Minibinder variants against a HAD domain-containing protein

The target was a HAD domain-containing protein from Candidatus Methylopumilus planktonicus.

Target sequence: MKAKYLFLDFDGVLHSSLCADNDRFSKVNLLSQAFISSPCQIIISSSWRFQFTLDQMKKMLPVNISNLIIDVTGDAITAEYARYFEIKQWLTNKQKPFADWMAIDDSVNEFPPDCPNLIATKSSQGITKDQIIELKQWLD

Starting binder sequence: SEEERIRRKLEALAEILDFLVEYLEEVGSPKIRMARYRRRELRRLMELFEGGKVSPSYASFRLFEQDFKLRRFIRDVEEDERKRRERRR

In silico complex, binder last:
Amino acid sequence: MKAKYLFLDFDGVLHSSLCADNDRFSKVNLLSQAFISSPCQIIISSSWRFQFTLDQMKKMLPVNISNLIIDVTGDAITAEYARYFEIKQWLTNKQKPFADWMAIDDSVNEFPPDCPNLIATKSSQGITKDQIIELKQWLD
Amino acid sequence: SEEERIRRKLEALAEILDFLVEYLEEVGSPKIRMARYRRRELRRLMELFEGGKVSPSYASFRLFEQDFKLRRFIRDVEEDERKRRERRR
């Protein structure tokens, strides 16, 4: 089976972008359901990578998610569709330009229009069952 | 107008971020990376808004989100400063 790579944002995905501190990561248990039978490799694409180390971020997450996390994306790119190109740069640097990948992200303007590799969330909600259905379909 | 109010808030946050970046560079904080990212994010929103690429309501909402994230980040920077002062006692 070919490896699948999930680029995972935090704000507006694992919690509402406007959540109180106590509500941080409120959506991680819902996300975990997608990986029960079909794990993937997770790369953190979140801006949190600029404030916290990989190990710090892994400790904030439940073990069934943190065990899937292998890396973070690199430095921010100053360009249109920056998140998309940050992901593509990671893939190229790992010699995986044609890898099977998906991103979960609320920042739609950071991706080309109608990007097929984006599972878009509403920033005020984070992931819902609708995005989990999309994710499971990709993981199958 | 709503557009002028949005522009004034964009400019105000940009000034705060410029100061914050300068401060964090001066003290050598590892938080400089996030500050530079927040400044880039705001400048991108400013470009889209001034270029007519996004509606005022969209810009207003994204600006509110960036302001919220910035205030949380500033709190984290202030916490670093408080810990630094306590270690010097």
């Amino acid at each position: 089976m070919k490896a699948k790579y999930l680029f995972l944002d935090f704000d507006g995905v694992l919690h509402s972008s406007l959540c109180a501190d106590n509500d941080r990561f409120s959506k991680v248990n819902l996300l975990s359901q997608a990986f029960i039978s079909s794990p993937c490799q997770i790369i953190i694409s979140s801006s949190w990578r600029f404030q916290f180390t990989l190990d710090q971020m892994k400790k904030m997450l439940p073990v069934n998610i943190s065990n899937l996390i292998i890396d973070v994306t690199g430095d921010a790119i100053t360009a249109e569709y920056a998140r998309y190109f940050e992901i593509k740069q990671w893939l190229t640097n790992k010699q995986k330009p044609f890898a099977d990948w998906m991103a979960i992200d609320d920042s739609v303007n950071e991706f080309p229009p109608d990007c097929p590799n984006l599972i878009a969330t509403k920033s005020s909600q984070g992931i819902t069952k609708d995005q989990i259905i999309e994710l499971k379909q990709w993981l199958d | 107008s709503e557009e002028e109010r949005i522009r004034r808030k964009l400019e105000a946050l940009a000034e705060i971020l410029d100061f914050l970046v300068e401060y964090l560079e001066e003290v050598g904080s590892p938080k400089i990376r996030m500050a530079r990212y927040r400044r880039r994010e705001l400048r991108r929103l400013m470009e889209l808004f001034e270029g007519g690429k996004v509606s005022p309501s969209y810009a207003s909402f994204r600006l509110f989100e960036q302001d919220f994230k910035l205030r949380r980040f500033i709190r984290d920077v202030e916490e670093d400063e408080r810990k630094r002062r306590e270690r010097r006692r």

All structures and binding effects described here, however plausible, were computed rather than measured.

1. K31L and L48R, both in binder helix 2, raised predicted affinity, and this variant became the current lead. L31 rested against target Q51 as the lysine had. L48 had only grazed target N109, whereas R48 formed a salt bridge with target E110. That pairing may have helped, although neither mutation was tested alone.

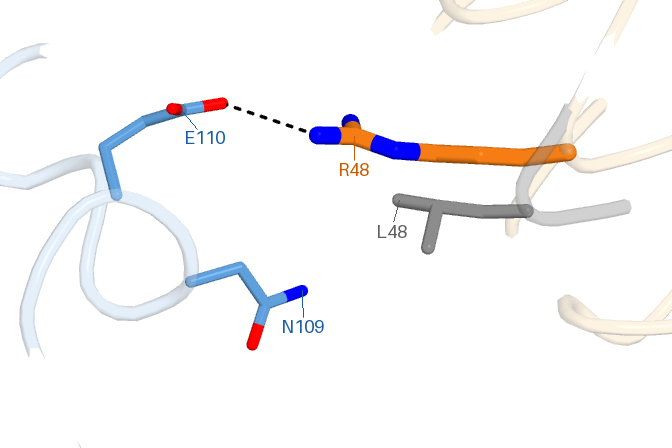
Binder L48R, with the old side chain in gray, the new one in orange and target N109 and E110 in blue. The close-ups each come from a single predicted structure, whose polar contacts are dashed; a bond that most other predictions lack is treated as absent in the text.

2. With F68M and R72W in helix 3, predicted affinity was lower than the current lead's. Methionine largely lost the ring's contact with target L18. Tryptophan lay against target C19 and R24, but gave up arginine's hydrogen bond to the C19 backbone and salt bridge with target D21. Either loss could have mattered.

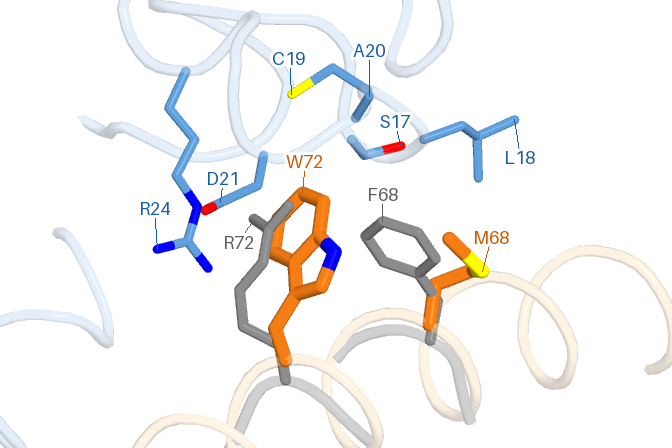
Binder R72W and F68M with target L18, C19, D21 and R24.

3. Combining R48E, F64R and R72W gave much lower predicted affinity. R64 still touched target L18, but the salt bridges from binder positions 48 and 72 to target E110 and D21 disappeared. Placing an acid near E110 and a charge against nonpolar L18 probably added to the cost.

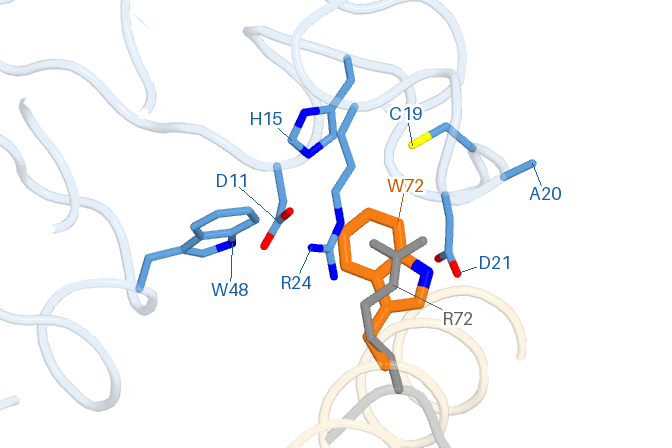
Binder R72W beside target C19, D21 and R24.

4. M34L with R62H lowered predicted affinity. In helix 2, L34 stayed against target F50 and Q51 but lost target S47 and the backbone hydrogen bond with F50, suggesting that flexible methionine fitted better than branched leucine. In helix 3, H62 lost arginine's faint contact with target S123.

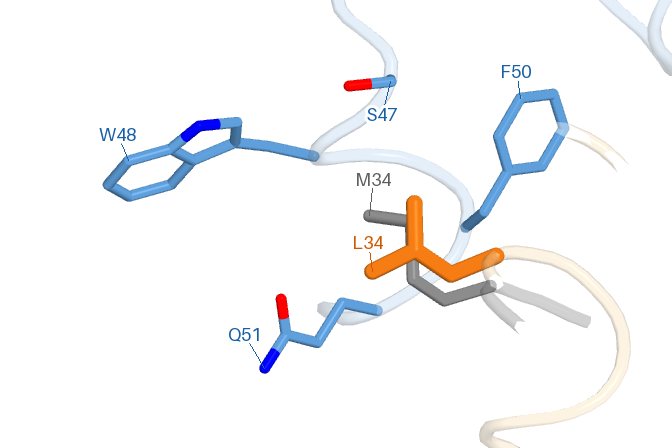
Binder M34L with target S47, F50 and Q51.

5. For L31Q and R40Y in helix 2, predicted affinity was lower. Q31 only brushed target Q51, where leucine had sat closely. Y40 preserved the hydrogen bond to the backbone of target I77 and added contact with target T78, so looser packing at binder position 31 seemed the likelier cause.

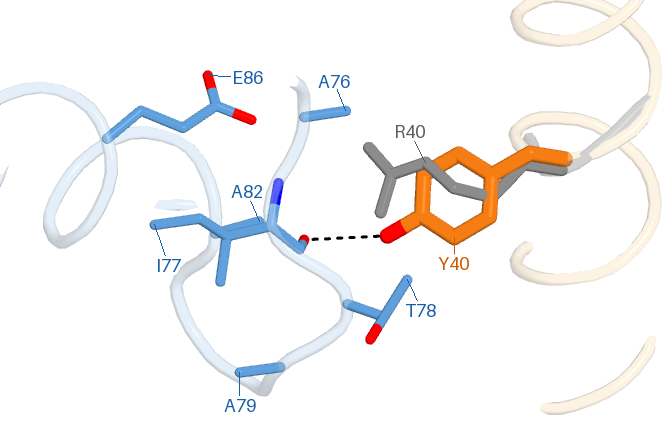
Binder R40Y near target A76, I77 and T78.

6. R40K and R44Q left predicted affinity about the same, and the current lead was retained. K40 exchanged the hydrogen bond to target I77 for contact with target A76 and T78. Q44 lost a hydrogen bond to the backbone of target A79 and a salt bridge with target E110. These helix 2 arginines appeared replaceable.

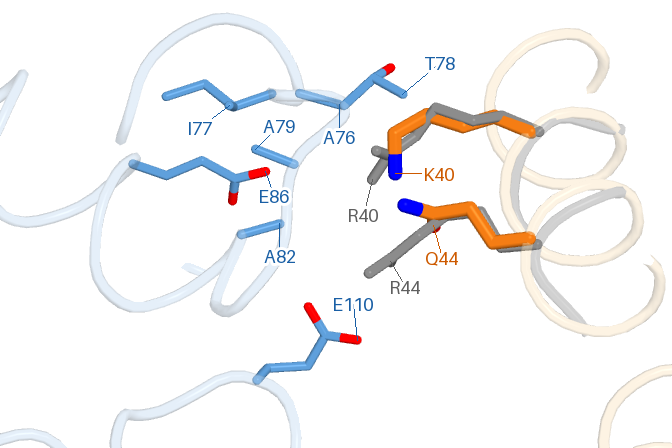
Binder R40K and R44Q with target A76, I77, T78, A79 and E110.

7. The helix 3 variant carrying F64L and K69L had lower predicted affinity. L64 maintained contact with target L18, while L69 scarcely reached target D11 and S17. Lysine had lain against D11, and its positive charge plausibly suited that acidic neighbor better.

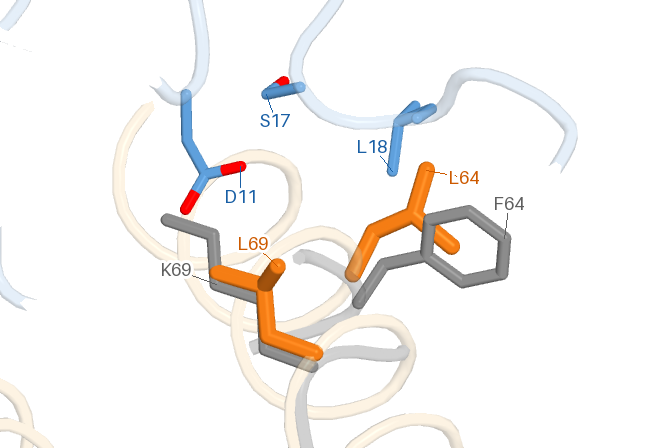
Binder K69L and F64L with target D11, S17 and L18.

8. Together, the helix 3 mutations P56L, R72W and K83R lowered predicted affinity. Binder positions 56 and 83 made no lasting target contact before or after. W72 leaned on target D21 without arginine's salt bridge or its hydrogen bond to target C19, the most visible explanation for the decline.

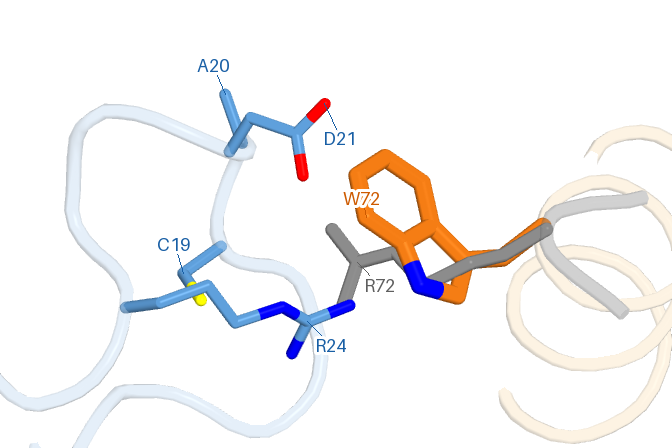
Binder R72W with target C19, A20, D21 and R24.

9. E65Q and F73H in helix 3 made predicted affinity much lower. Q65 kept the hydrogen bond to target S17 and also bonded to target S123, while the smaller, more polar H73 lost most of phenylalanine's contact with target Q51. The contacts did not readily explain so large a drop.

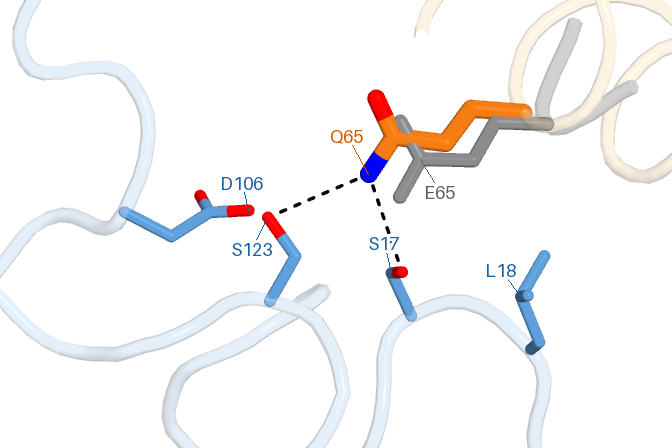
Binder E65Q among target S17, L18, D106 and S123.

10. After R44V, R75P and D76N, predicted affinity was far lower. V44 lost its bonds to target A79 and E110, P75 lost the salt bridge with target D21, and N76 no longer hydrogen-bonded to target Q51. Since variant 6 had tolerated similar losses at position 44, the helix 3 changes seemed more suspect, especially a proline that could distort the helix.

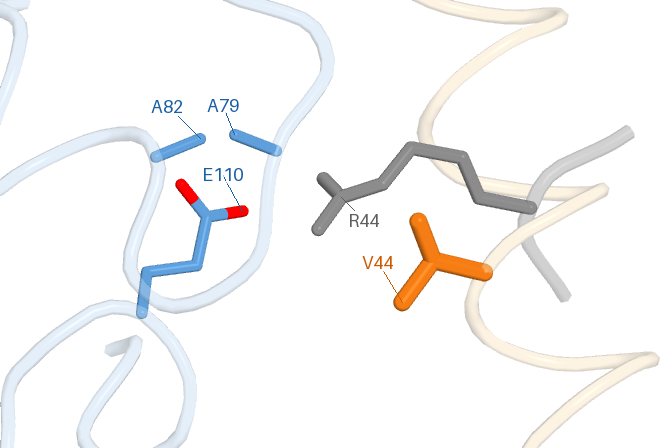
Binder R44V near target A79, A82 and E110.

11. Pairing E65A with K69R produced much lower predicted affinity. Alanine could not keep the side-chain hydrogen bond to target S17, and R69, though still positive, only skimmed target D11. Binder R48 also lost its salt bridge with target E110, so the effect may have extended into helix 2.

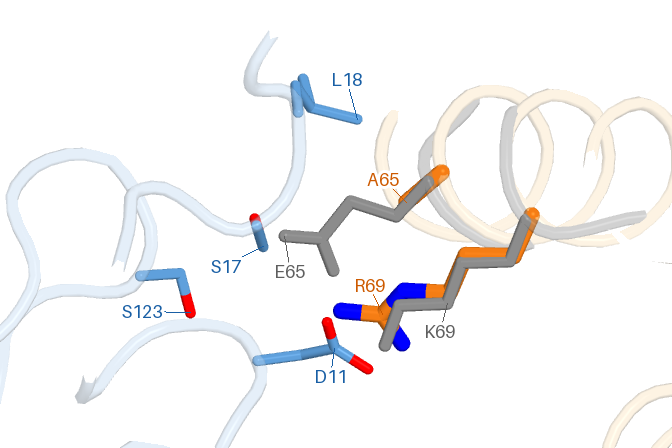
Binder E65A and K69R with target D11, S17, L18 and S123.

12. R48Q, F68L and R72Q resulted in lower predicted affinity. L68 still met target L18, but the neutral glutamines gave up the salt bridges with target E110 and D21, and Q72 lost the hydrogen bond to target C19. Polarity alone was apparently a poor substitute for arginine's charge and reach.

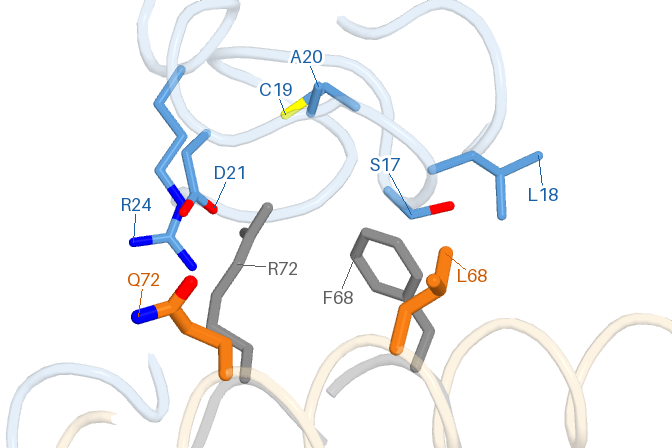
Binder R72Q and F68L beside target L18, C19, D21 and R24.

13. With Y37F, K69I and R75K, predicted affinity was much lower. In helix 2, F37 retained target S47 and F50 but, lacking the hydroxyl, lost target A76. I69 left target D11, and K75 did not sustain the salt bridge with target D21. The binder also shifted on the target, making individual effects hard to separate.

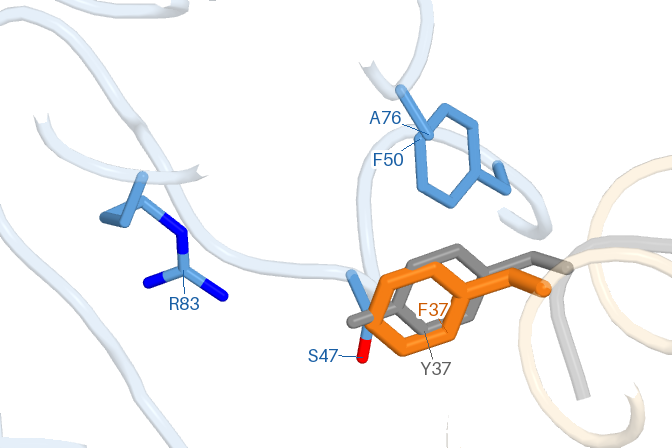
Binder Y37F among target S47, F50, A76 and R83.

14. R40L, R44K and Y58E gave higher predicted affinity, and all joined K31L and L48R in the current lead. L40 traded the hydrogen bond to target I77 for packing against target T78. K44 lost the bond to target A79 but kept the salt bridge with target E110, while binder R48 moved from E110 to target N109. E58, in helix 3, lost tyrosine's hydrogen bond to N109. Elsewhere, binder Y37 regained a hydrogen bond to target R83, and binder E41 no longer sat close to the like-charged E110. This broader rearrangement may have outweighed the lost bonds.

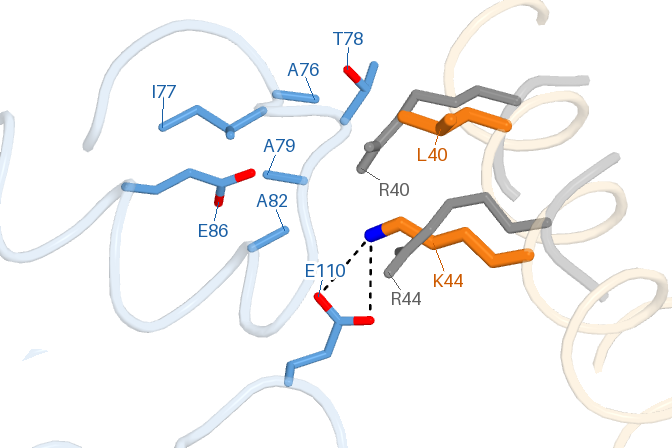
Binder R40L and R44K with target I77, T78, A79 and E110.

15. L40I, E65W and R72K brought predicted affinity far below that of the new current lead. I40 kept contact with target T78. W65 covered target S17, L18 and S123 without glutamate's hydrogen bonds. K72 lost the bonds to target C19 and D21 yet remained near positive target R24, possibly leaving repulsion uncompensated.

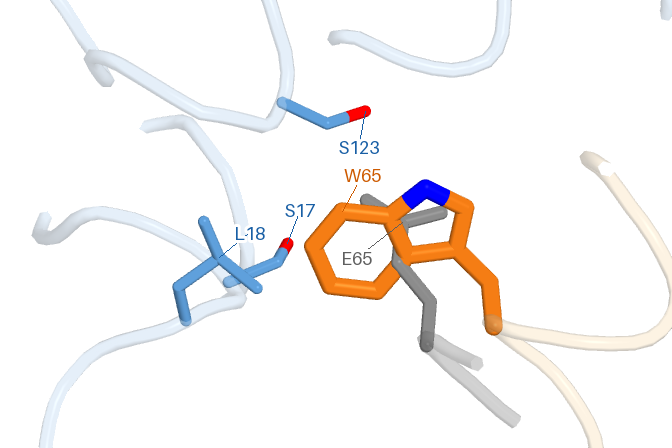
Binder E65W with target S17, L18 and S123.

16. The variant with L31R, R33K and R48K showed much lower predicted affinity. R31 and K48 made only glancing contact with target Q51 and N109, respectively. K33 retained target F50 and the salt bridge with target D75, but lost the hydrogen bond to the backbone of target R49. Binder M34 and F73 also lost contact with Q51, suggesting that the whole patch had loosened.

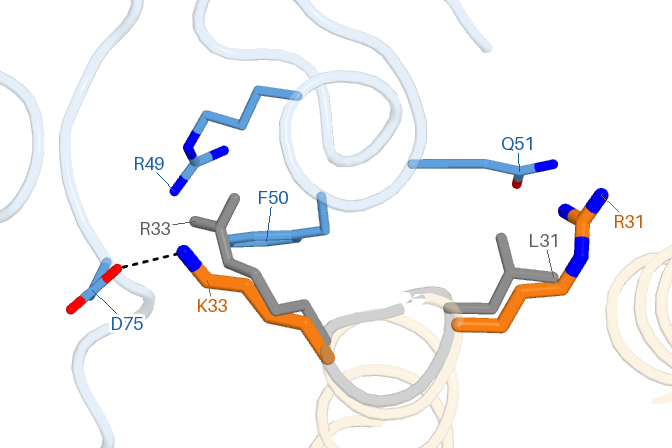
Binder R33K and L31R with target R49, F50, Q51 and D75.

The best design was variant 14, carrying K31L, R40L, R44K, L48R and Y58E. Its predicted affinity was much higher than the starting binder's, and its interface was modelled with confidence.

Final binder sequence: SEEERIRRKLEALAEILDFLVEYLEEVGSPLIRMARYRRLELRKLMERFEGGKVSPSEASFRLFEQDFKLRRFIRDVEEDERKRRERRR

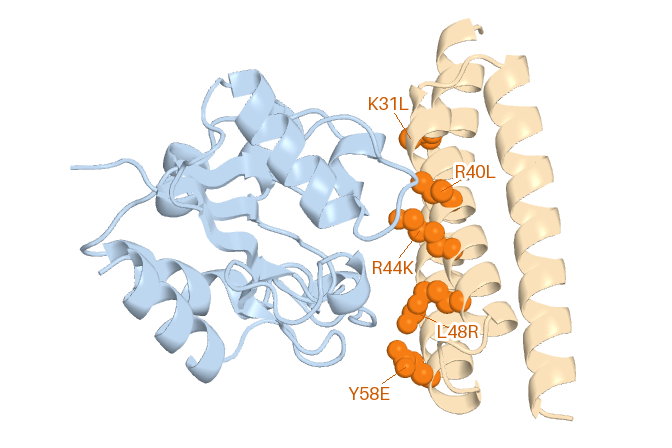
The final complex, with the target pale blue, the binder pale orange and side chains that differ from the start as orange spheres.

Because mutations always came in groups, preferences at single positions remained inferences. On binder helix 2, the predictions favored nonpolar L31 and M34 and aromatic Y37 around target S47, F50 and Q51, with the tyrosine also bonding to target R83. They favored arginine at binder position 33 for target R49 and D75, leucine at 40 against target T78, and positive side chains at 44 and 48 near target E110 and N109, although 40 and 44 tolerated some change.

On helix 3, the predictions favored binder F64 and F68 against target L18, a hydrogen-bonding glutamate at 65 for target S17 and S123, and lysine at 69 beside target D11. Arginine at 72 suited target C19 and D21, while binder F73 and D76 supplied packing and a hydrogen bond at target Q51. The predictions argued against trading polar bonds for bulk, placing an acid near target E110, introducing proline within helix 3, or treating lysine and arginine as interchangeable at binder positions 33, 69 and 72.